# Editing a minibinder against a nuclear transport factor 2 family protein

The target was a nuclear transport factor 2 family protein from the Terrabacteria group.

Target sequence: MSMKWLTKFTIPALALVALSTSGAQASNGDDESALAGVRHATAAYHDLDKAIAAHYGRLLPCFDLPGVGGMGQHYVDTSRLDATIEANRPEALVYEVEGDRLKLVAVEYIVPWTAWAPTAPPQLFGRSFFRNTTLHLWALHAWIWRPNPSGMFANYNPAVKLCPGR

Starting minibinder: NFFEAFGEAAAKNPKDAKLLKNLIKNTPKGLKKMLEEGSASKEEVAEELKTSQAQLRIALETYERMNQ

In silico complex, binder last:
């Protein structure tokens, strides 16, 4: 892989992931049961005040990738940024920004590089986490609150509005 | 630019400021780990380091400007 090619994709590091995540099909039965559990565990967080009371706080700017899809504003429990992966306790909640409103669209699992000793990526729901070379973390989105034409675990969702100011 | 927005967020939110400072501090170590793991060539790591440092400098300069 040429350095120019890799450098171009890593500057918009988010674009590289969108191309590679659309293909996982085979493990839906057990994954669907686990995802139903996550929906139950996170349903209260459609109310942002409840998410804040549960220690999720706003972090980073709103994310999108014009031409590919939206992602949203992250609310992250930074005390959980460690190597522990629990399906029913995502590290982040992802909200679509629409005017003054935040609408819960996804959950996200996050493991910082510094917390992850193995060379193989973390895994959950039969998926490997995405290596984010910009933010130095492993991440997996699950679009349990907004259907995603690009796939349940893709980083971007064409059905989510782009961030304001676009 | 996302990194300008990151600098603005860091100026308004202490957790974003901490994240930005940690990224600046740890980028060389993280990229060196990719080289040691065989995930990237020496040339790929050097180019990514330059790119990452340029991007984080934009965020840092924005952060510092907003704290003036």
């Amino acid at each position: 892989m040429s350095m120019k090619w890799l450098t171009k994709f890593t500057i918009p590091a988010l674009a590289l992931v969108a191309l590679s995540t659309s293909g996982a099909q085979a493990s839906n039965g057990d994954d669907e049961s686990a995802l139903a559990g996550v929906r139950h565990a996170t349903a209260a967080y459609h109310d942002l005040d409840k998410a804040i009371a549960a220690h999720y706080g706003r972090l980073l700017p709103c994310f999108d990738l014009p031409g590919v899809g939206g992602m949203g504003q992250h609310y992250v429990d930074t005390s959980r940024l460690d190597a522990t992966i629990e399906a029913n306790r995502p590290e982040a909640l992802v909200y679509e920004v629409e005017g003054d409103r935040l609408k819960l669209v996804a959950v996200e699992y996050i493991v910082p590089w510094t917390a992850w000793a193995p060379t193989a990526p973390p895994q959950l729901f039969g998926r490997s986490f995405f290596r984010n070379t910009t933010l130095h973390l492993w991440a997996l989105h699950a679009w349990i609150w907004r259907p995603n034409p690009s796939g349940m675990f893709a980083n971007y969702n064409p059905a989510v509005k782009l961030c304001p100011g676009r | 630019n996302f990194f300008e927005a990151f600098g603005e967020a860091a100026a308004k939110n202490p957790k974003d400021a901490k994240l930005l400072k940690n990224l600046i501090k740890n980028t060389p170590k993280g990229l060196k780990k990719m080289l040691e793991e065989g995930s990237a060539s020496k040339e790929e790591v050097a180019e990514e380091l330059k790119t990452s440092q340029a991007q984080l400098r934009i965020a840092l300069e924005t952060y510092e400007r907003m704290n003036q």

All structures and binding outcomes here were predicted, and none was checked by experiment.

## Round 1: K15S

Against the starting design, our first baseline, K15S was predicted to bind about equally well. Lys15, in the binder's second helix, only grazed the target's Leu59 and Thr78, and serine still brushed Leu59. The long, charged side chain apparently contributed little. The edit was not kept.

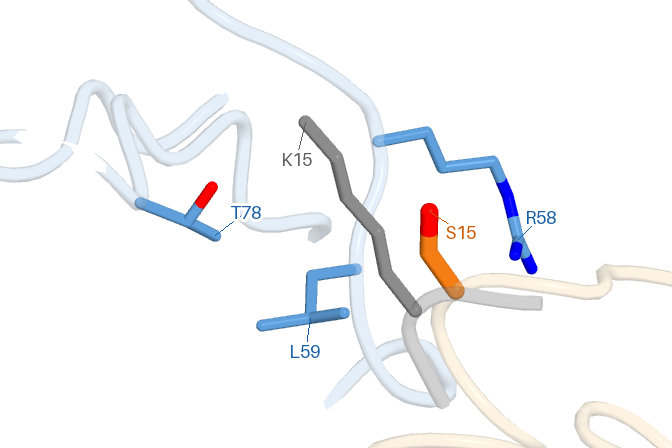
K15S beside target residues Arg58, Leu59 and Thr78, with the old side chain in gray, the new one in orange and the target's residues in blue. Only one of the repeated predictions is pictured each time, with dashes for its possible hydrogen bonds; the description keeps to bonds found in a majority of the models.

## Round 2: L20M and T27L

Here L20M and T27L sharply lowered predicted binding. The binder's Leu20 had no lasting target contact, while Thr27 rested against the target's His136. The variant could not be placed reliably and was dropped. Leucine may have crowded His136, but either edit could have been responsible.

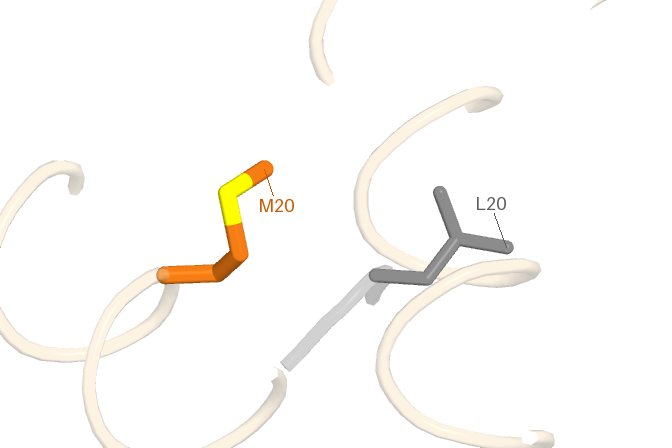
L20M overlaid on the baseline pose, with no target residue near enough to draw.

## Round 3: D16Y and L23R

D16Y and L23R in the binder were expected to lower affinity. Asp16 had formed a salt bridge with the target's Arg58, leaned on Leu59 and hydrogen-bonded to the Leu60 backbone. The binder's Leu23 had nestled against target residues Leu135 and His136. With no dependable pose for the variant, both the lost carboxylate and the new charge in a nonpolar contact were suspects. The baseline stayed.

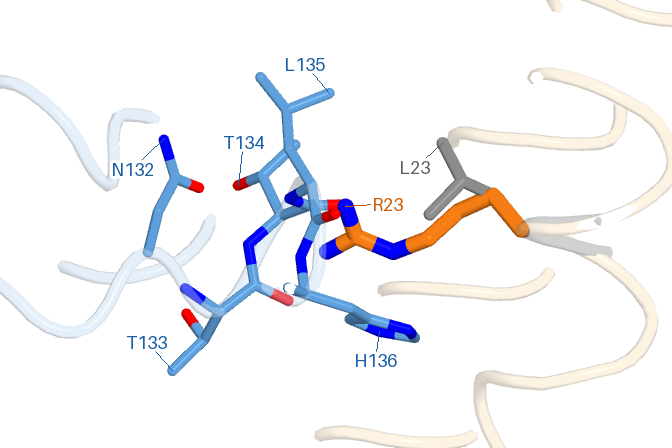
L23R overlaid on the baseline pose, with target residues Asn132 through His136.

## Round 4: E43V

All told, the E43V variant was predicted to bind far more weakly and was discarded. Glu43, in the binder's third helix, had no consistent partner on the target, yet valine left the binding mode uncertain. The contacts did not explain this loss.

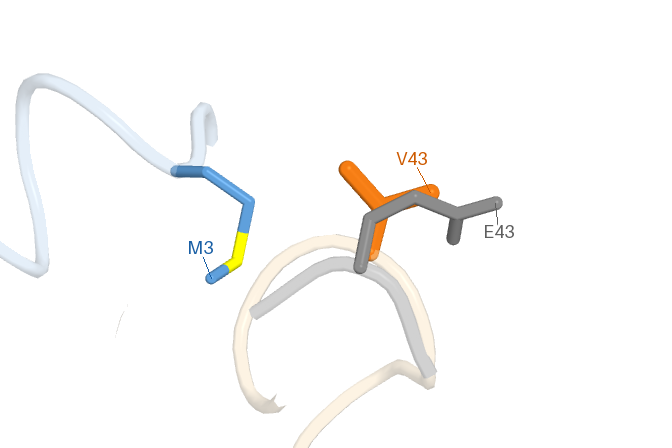
E43V overlaid on the baseline pose, near the target's Met3.

## Round 5: E37K

Compared with the baseline, E37K was much weaker in the prediction and was set aside. Glu37, in the second helix, had lain against the target's Thr119, and no convincing pose emerged with lysine. Reversing the charge may have made this stretch of helix a poorer electrostatic match.

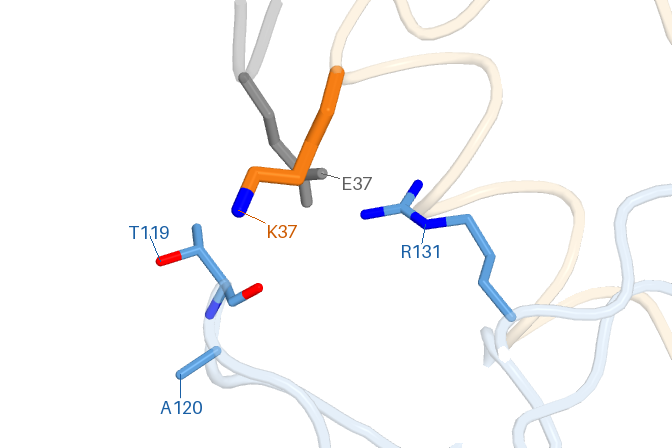
E37K overlaid on the baseline pose, with target residues Thr119, Ala120 and Arg131.

## Round 6: T51I and Q55E

Here T51I and Q55E greatly reduced computed binding, and neither was kept. Thr51 and Gln55 sat in the binder's third helix without steadily engaging the target. Adding a nonpolar side chain and a negative charge left the complex poorly defined, for reasons the contacts did not reveal.

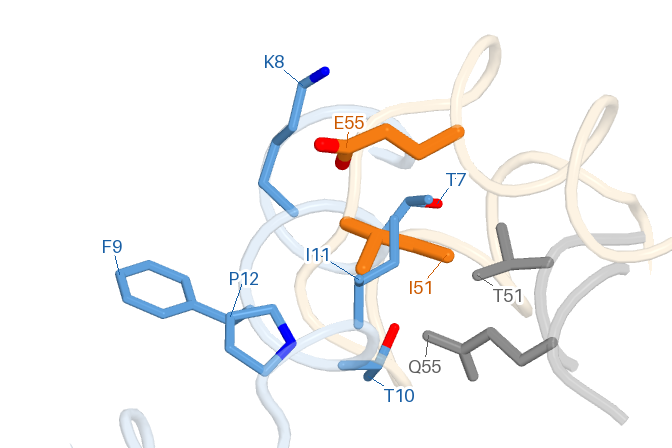
T51I and Q55E overlaid on the baseline pose, with target residues Thr7 through Pro12.

## Round 7: L23V and T27S

L23V and T27S were expected to cost the binder a great deal of affinity. Leu23 and Thr27, one helical turn apart, had both met the target's His136, with Leu23 also reaching Leu135. Each edit removed a carbon, perhaps loosening that fit, though their effects could not be separated. The variant had no reliable placement and was dropped.

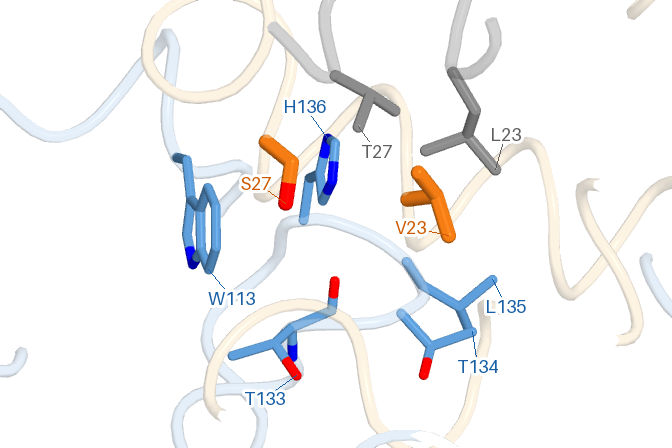
L23V and T27S overlaid on the baseline pose, with target residues including Trp113, Leu135 and His136.

## Round 8: E47Q

Overall, the E47Q variant was modelled as a far weaker binder, so the baseline held. The third helix's Glu47 had no stable target contact, and glutamine removed its charge while keeping nearly the same shape. The pose still became uncertain, and no lost contact accounted for it.

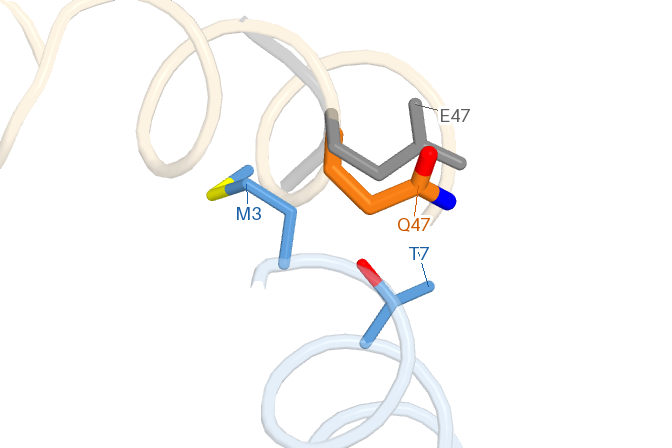
E47Q overlaid on the baseline pose, near the target's Met3 and Thr7.

## Round 9: D16E

Set against the baseline, D16E was predicted to be much weaker and was rejected. The binder's Asp16 had engaged the target's Arg58, Leu59 and Leu60 together, whereas glutamate gave no trustworthy pose. The charge was unchanged, so length probably mattered: one extra methylene could misalign the hydrogen bond to the Leu60 backbone.

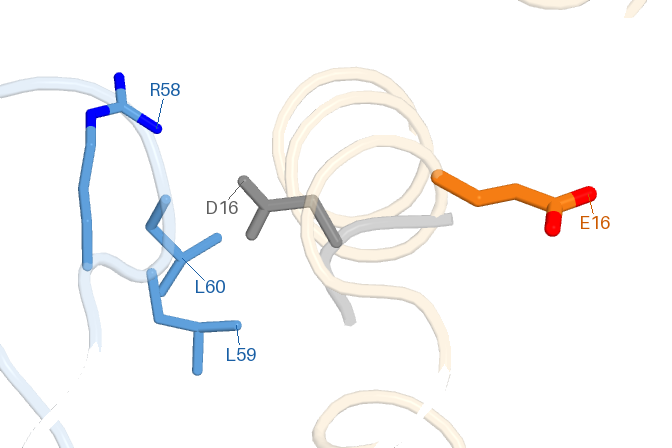
D16E overlaid on the baseline pose, with target residues Arg58, Leu59 and Leu60.

## Round 10: L19N

Here L19N cut predicted binding steeply and was not retained. Leu19, in the second helix, had made nonpolar contact with the target's Leu59 and Leu60. With asparagine, the binder's position was unresolved. A small polar amide was probably a poor partner for two leucines, whose side chains offer no hydrogen bonds to repay the cost of shedding water.

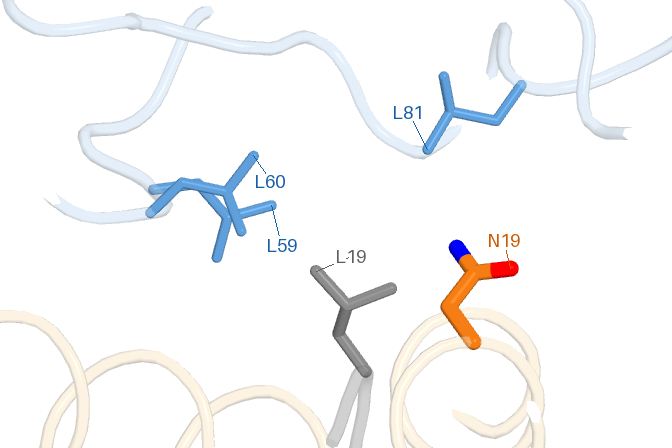
L19N with target residues Leu59, Leu60 and Leu81.

## Round 11: G30K

G30K in the binder was expected to lower affinity substantially. Gly30, in the second helix, had only skimmed the target's Trp113, and the lysine variant could not be positioned with confidence. Lysine's length, its charge or both may have been hard to accommodate there. The baseline was unchanged.

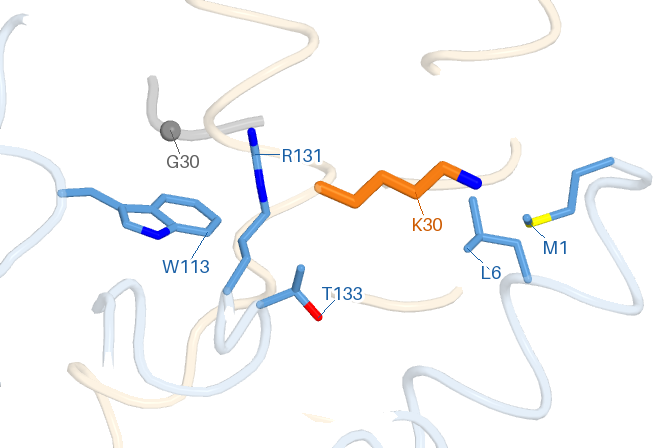
G30K overlaid on the baseline pose, with target residues including Trp113, Arg131 and Thr133.

## Round 12: K33L

All told, the K33L variant bound far more weakly in the model and was left behind. The binder's Lys33 had hydrogen-bonded to the backbone of the target's Trp116. A leucine side chain cannot donate that bond, which may be why no clear pose emerged.

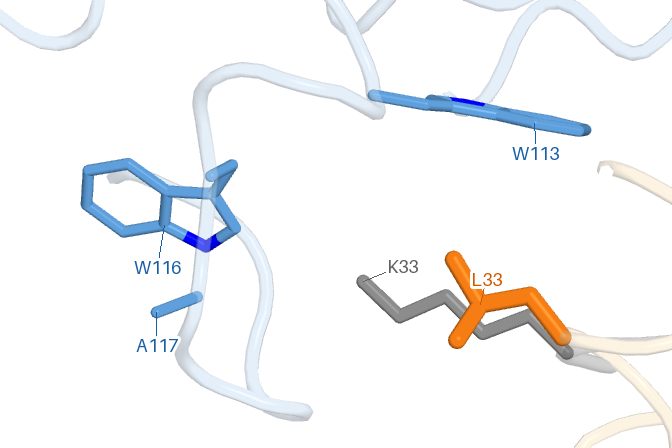
K33L overlaid on the baseline pose, with target residues Trp113, Trp116 and Ala117.

## Round 13: A9D and L19F

Relative to the baseline, A9D with L19F was predicted to be far stronger, and the pair became the new baseline. Ala9, in the first helix, had hardly reached the target's Arg58, whereas Asp9 formed a salt bridge with it. The binder's Phe19 kept leucine's contacts with target residues Leu59 and Leu60, now with a broader nonpolar surface. Elsewhere, the binder's Asn26 settled against the target's Thr114. Both edits made chemical sense, but neither was tried alone, so the credit could not be divided.

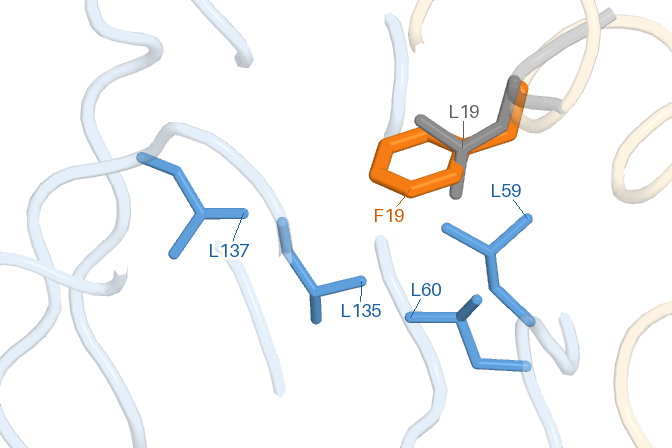
L19F with target residues Leu59, Leu60, Leu135 and Leu137.

## Round 14: F3Q

Here F3Q brought predicted binding far below the new baseline and was discarded. Phe3, early in the first helix, had pressed against the target's Thr134, and glutamine left the pose in doubt. A flexible polar chain probably could not replace the ring's flat packing surface.

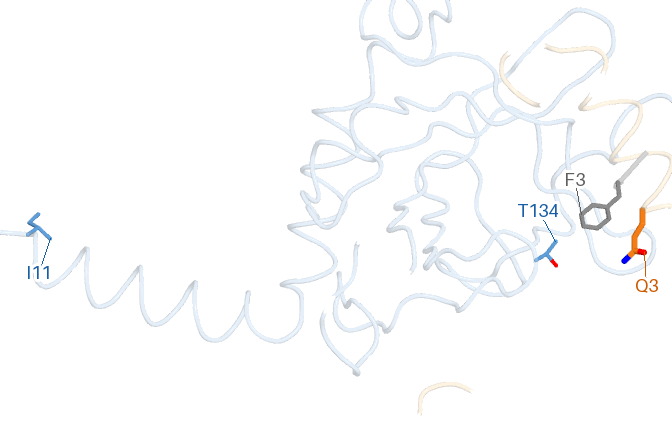
F3Q with target residues Ile11 and Thr134.

## Round 15: G30N

G30N in the binder was expected to raise affinity, and it joined A9D and L19F in the baseline. Where glycine had merely brushed the target's Trp113, Asn30 fitted against both Trp113 and His136 and hydrogen-bonded to the histidine. The binder's Phe19 also gained contacts with target residues Leu135 and Leu137. Given lysine's poor showing at position 30, the site seemed to suit a compact, neutral side chain able to form a hydrogen bond.

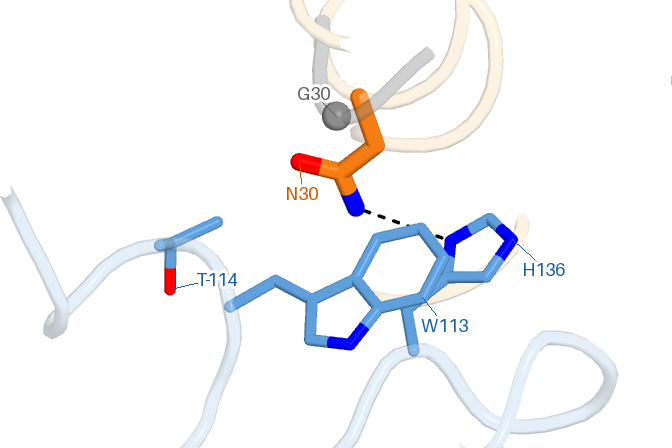
G30N with target residues Trp113, Thr114 and His136.

## Round 16: L31E

On balance, the L31E variant was predicted to bind more weakly and was not adopted. Leucine and glutamate at this second-helix position both made only glancing contact with the target's His136, so the differences lay elsewhere. In the third helix, Glu48 met the target's Thr133, Ser52 hydrogen-bonded to that residue's backbone, and Gln55 hydrogen-bonded to the target's Thr134. Meanwhile, the binder's Phe19 lost its partners Leu135 and Leu137. The new, mostly polar contacts apparently did not make up for that nonpolar packing.

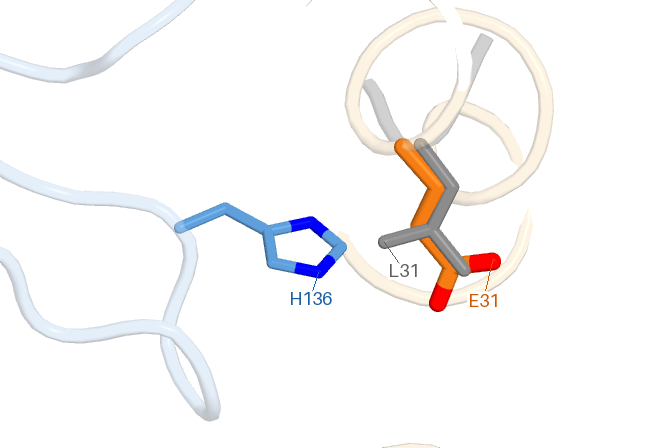
L31E beside the target's His136.

## Round 17: A5L

Next to the baseline, A5L was computed to be far weaker and was dropped. The first helix's Ala5 had sat against the target's Pro61. With leucine, the binder shifted and position 5 no longer held a steady contact. There was probably room for a methyl group and little more.

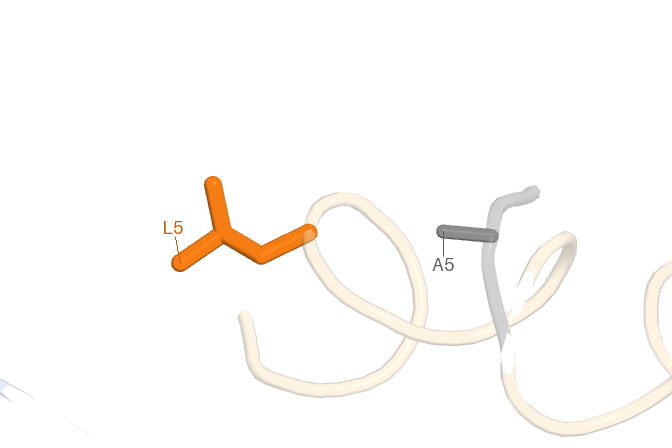
A5L with the old binder overlaid on the new pose and no target residue near enough to draw.

## Round 18: D16R and E48L

Here D16R and E48L lowered predicted binding severely, and neither was kept. In this baseline, the binder's Asp16 touched the target's Leu59 and hydrogen-bonded to the Leu60 backbone, while Glu48 formed a salt bridge with the target's Lys8. The variant lacked a credible pose. Leucine could not sustain the salt bridge, and arginine may have been repelled by the target's Arg58, but each edit's share was unknown.

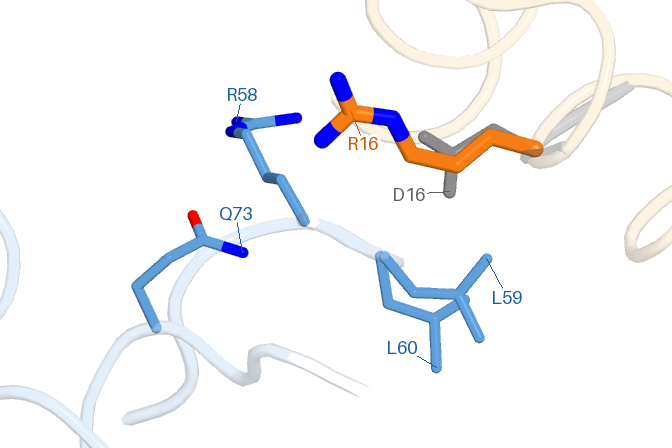
D16R overlaid on the baseline pose, with target residues Arg58, Leu59, Leu60 and Gln73.

## Round 19: N13Y and V45A

All told, the variant with N13Y and V45A was predicted to bind far more weakly, and the baseline stood. Asn13, in the loop after the first helix, had hydrogen-bonded to the backbone of the target's Arg58. Tyrosine instead lay against that residue, in a different overall pose. Neither valine nor alanine at binder position 45 engaged the target steadily. The lost bond was a plausible cause, though V45A could have disturbed the binder's own fold.

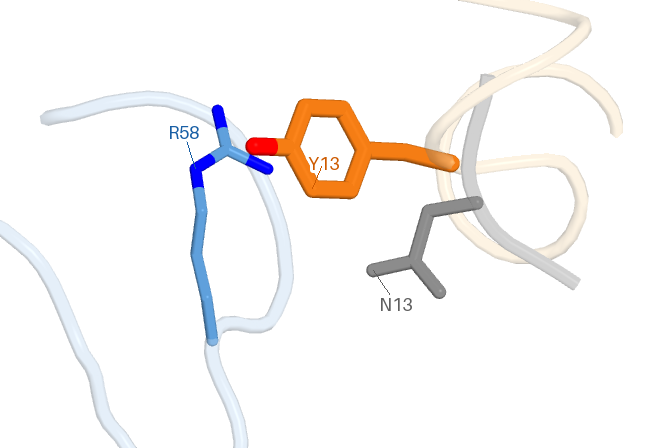
N13Y beside the target's Arg58.

## The final design: A9D, L19F and G30N

The best design was the one from round 15. It was predicted to bind far better than the start, and its interface was modelled with confidence.

Final sequence: NFFEAFGEDAAKNPKDAKFLKNLIKNTPKNLKKMLEEGSASKEEVAEELKTSQAQLRIALETYERMNQ

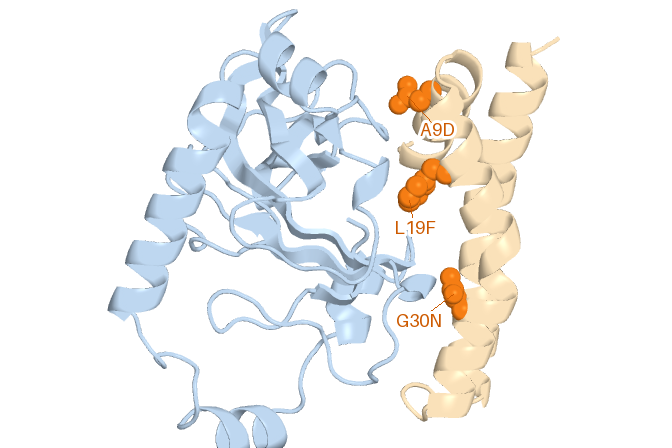
The whole final complex, with the target in pale blue, the binder in pale orange and the side chains changed by A9D, L19F and G30N as orange spheres.

## What this target wants from a binder

Along the target's loop from Arg58 to Pro61, the predictions favored short polar side chains beside nonpolar packing. The binder's Asp9 supplied the final salt bridge to Arg58, while Asn13 and Asp16 bonded to the target backbone. Binder residues Phe2, Phe6 and a small Ala5 gathered around Pro61.

Farther across the interface, they favored sizeable nonpolar groups on the binder: Phe19 spanning the target's Leu60, Leu135 and Leu137, Phe3 against Thr134, and Leu23 against Leu135 and His136. That histidine also suited the binder's compact Thr27 and Asn30. The favored charges included binder residues Lys33, bonding to the target's Trp116 backbone, and Glu37, beside Thr119.

The predictions argued against lengthening Asp16, enlarging Ala5, putting polar amides at binder positions 3 or 19, placing lysine at 30 or 37 or glutamate at 31, and giving up Lys33's hydrogen bond. They also favored keeping the binder's Glu43 and Glu47, so a residue without a steady target contact was not necessarily free to change.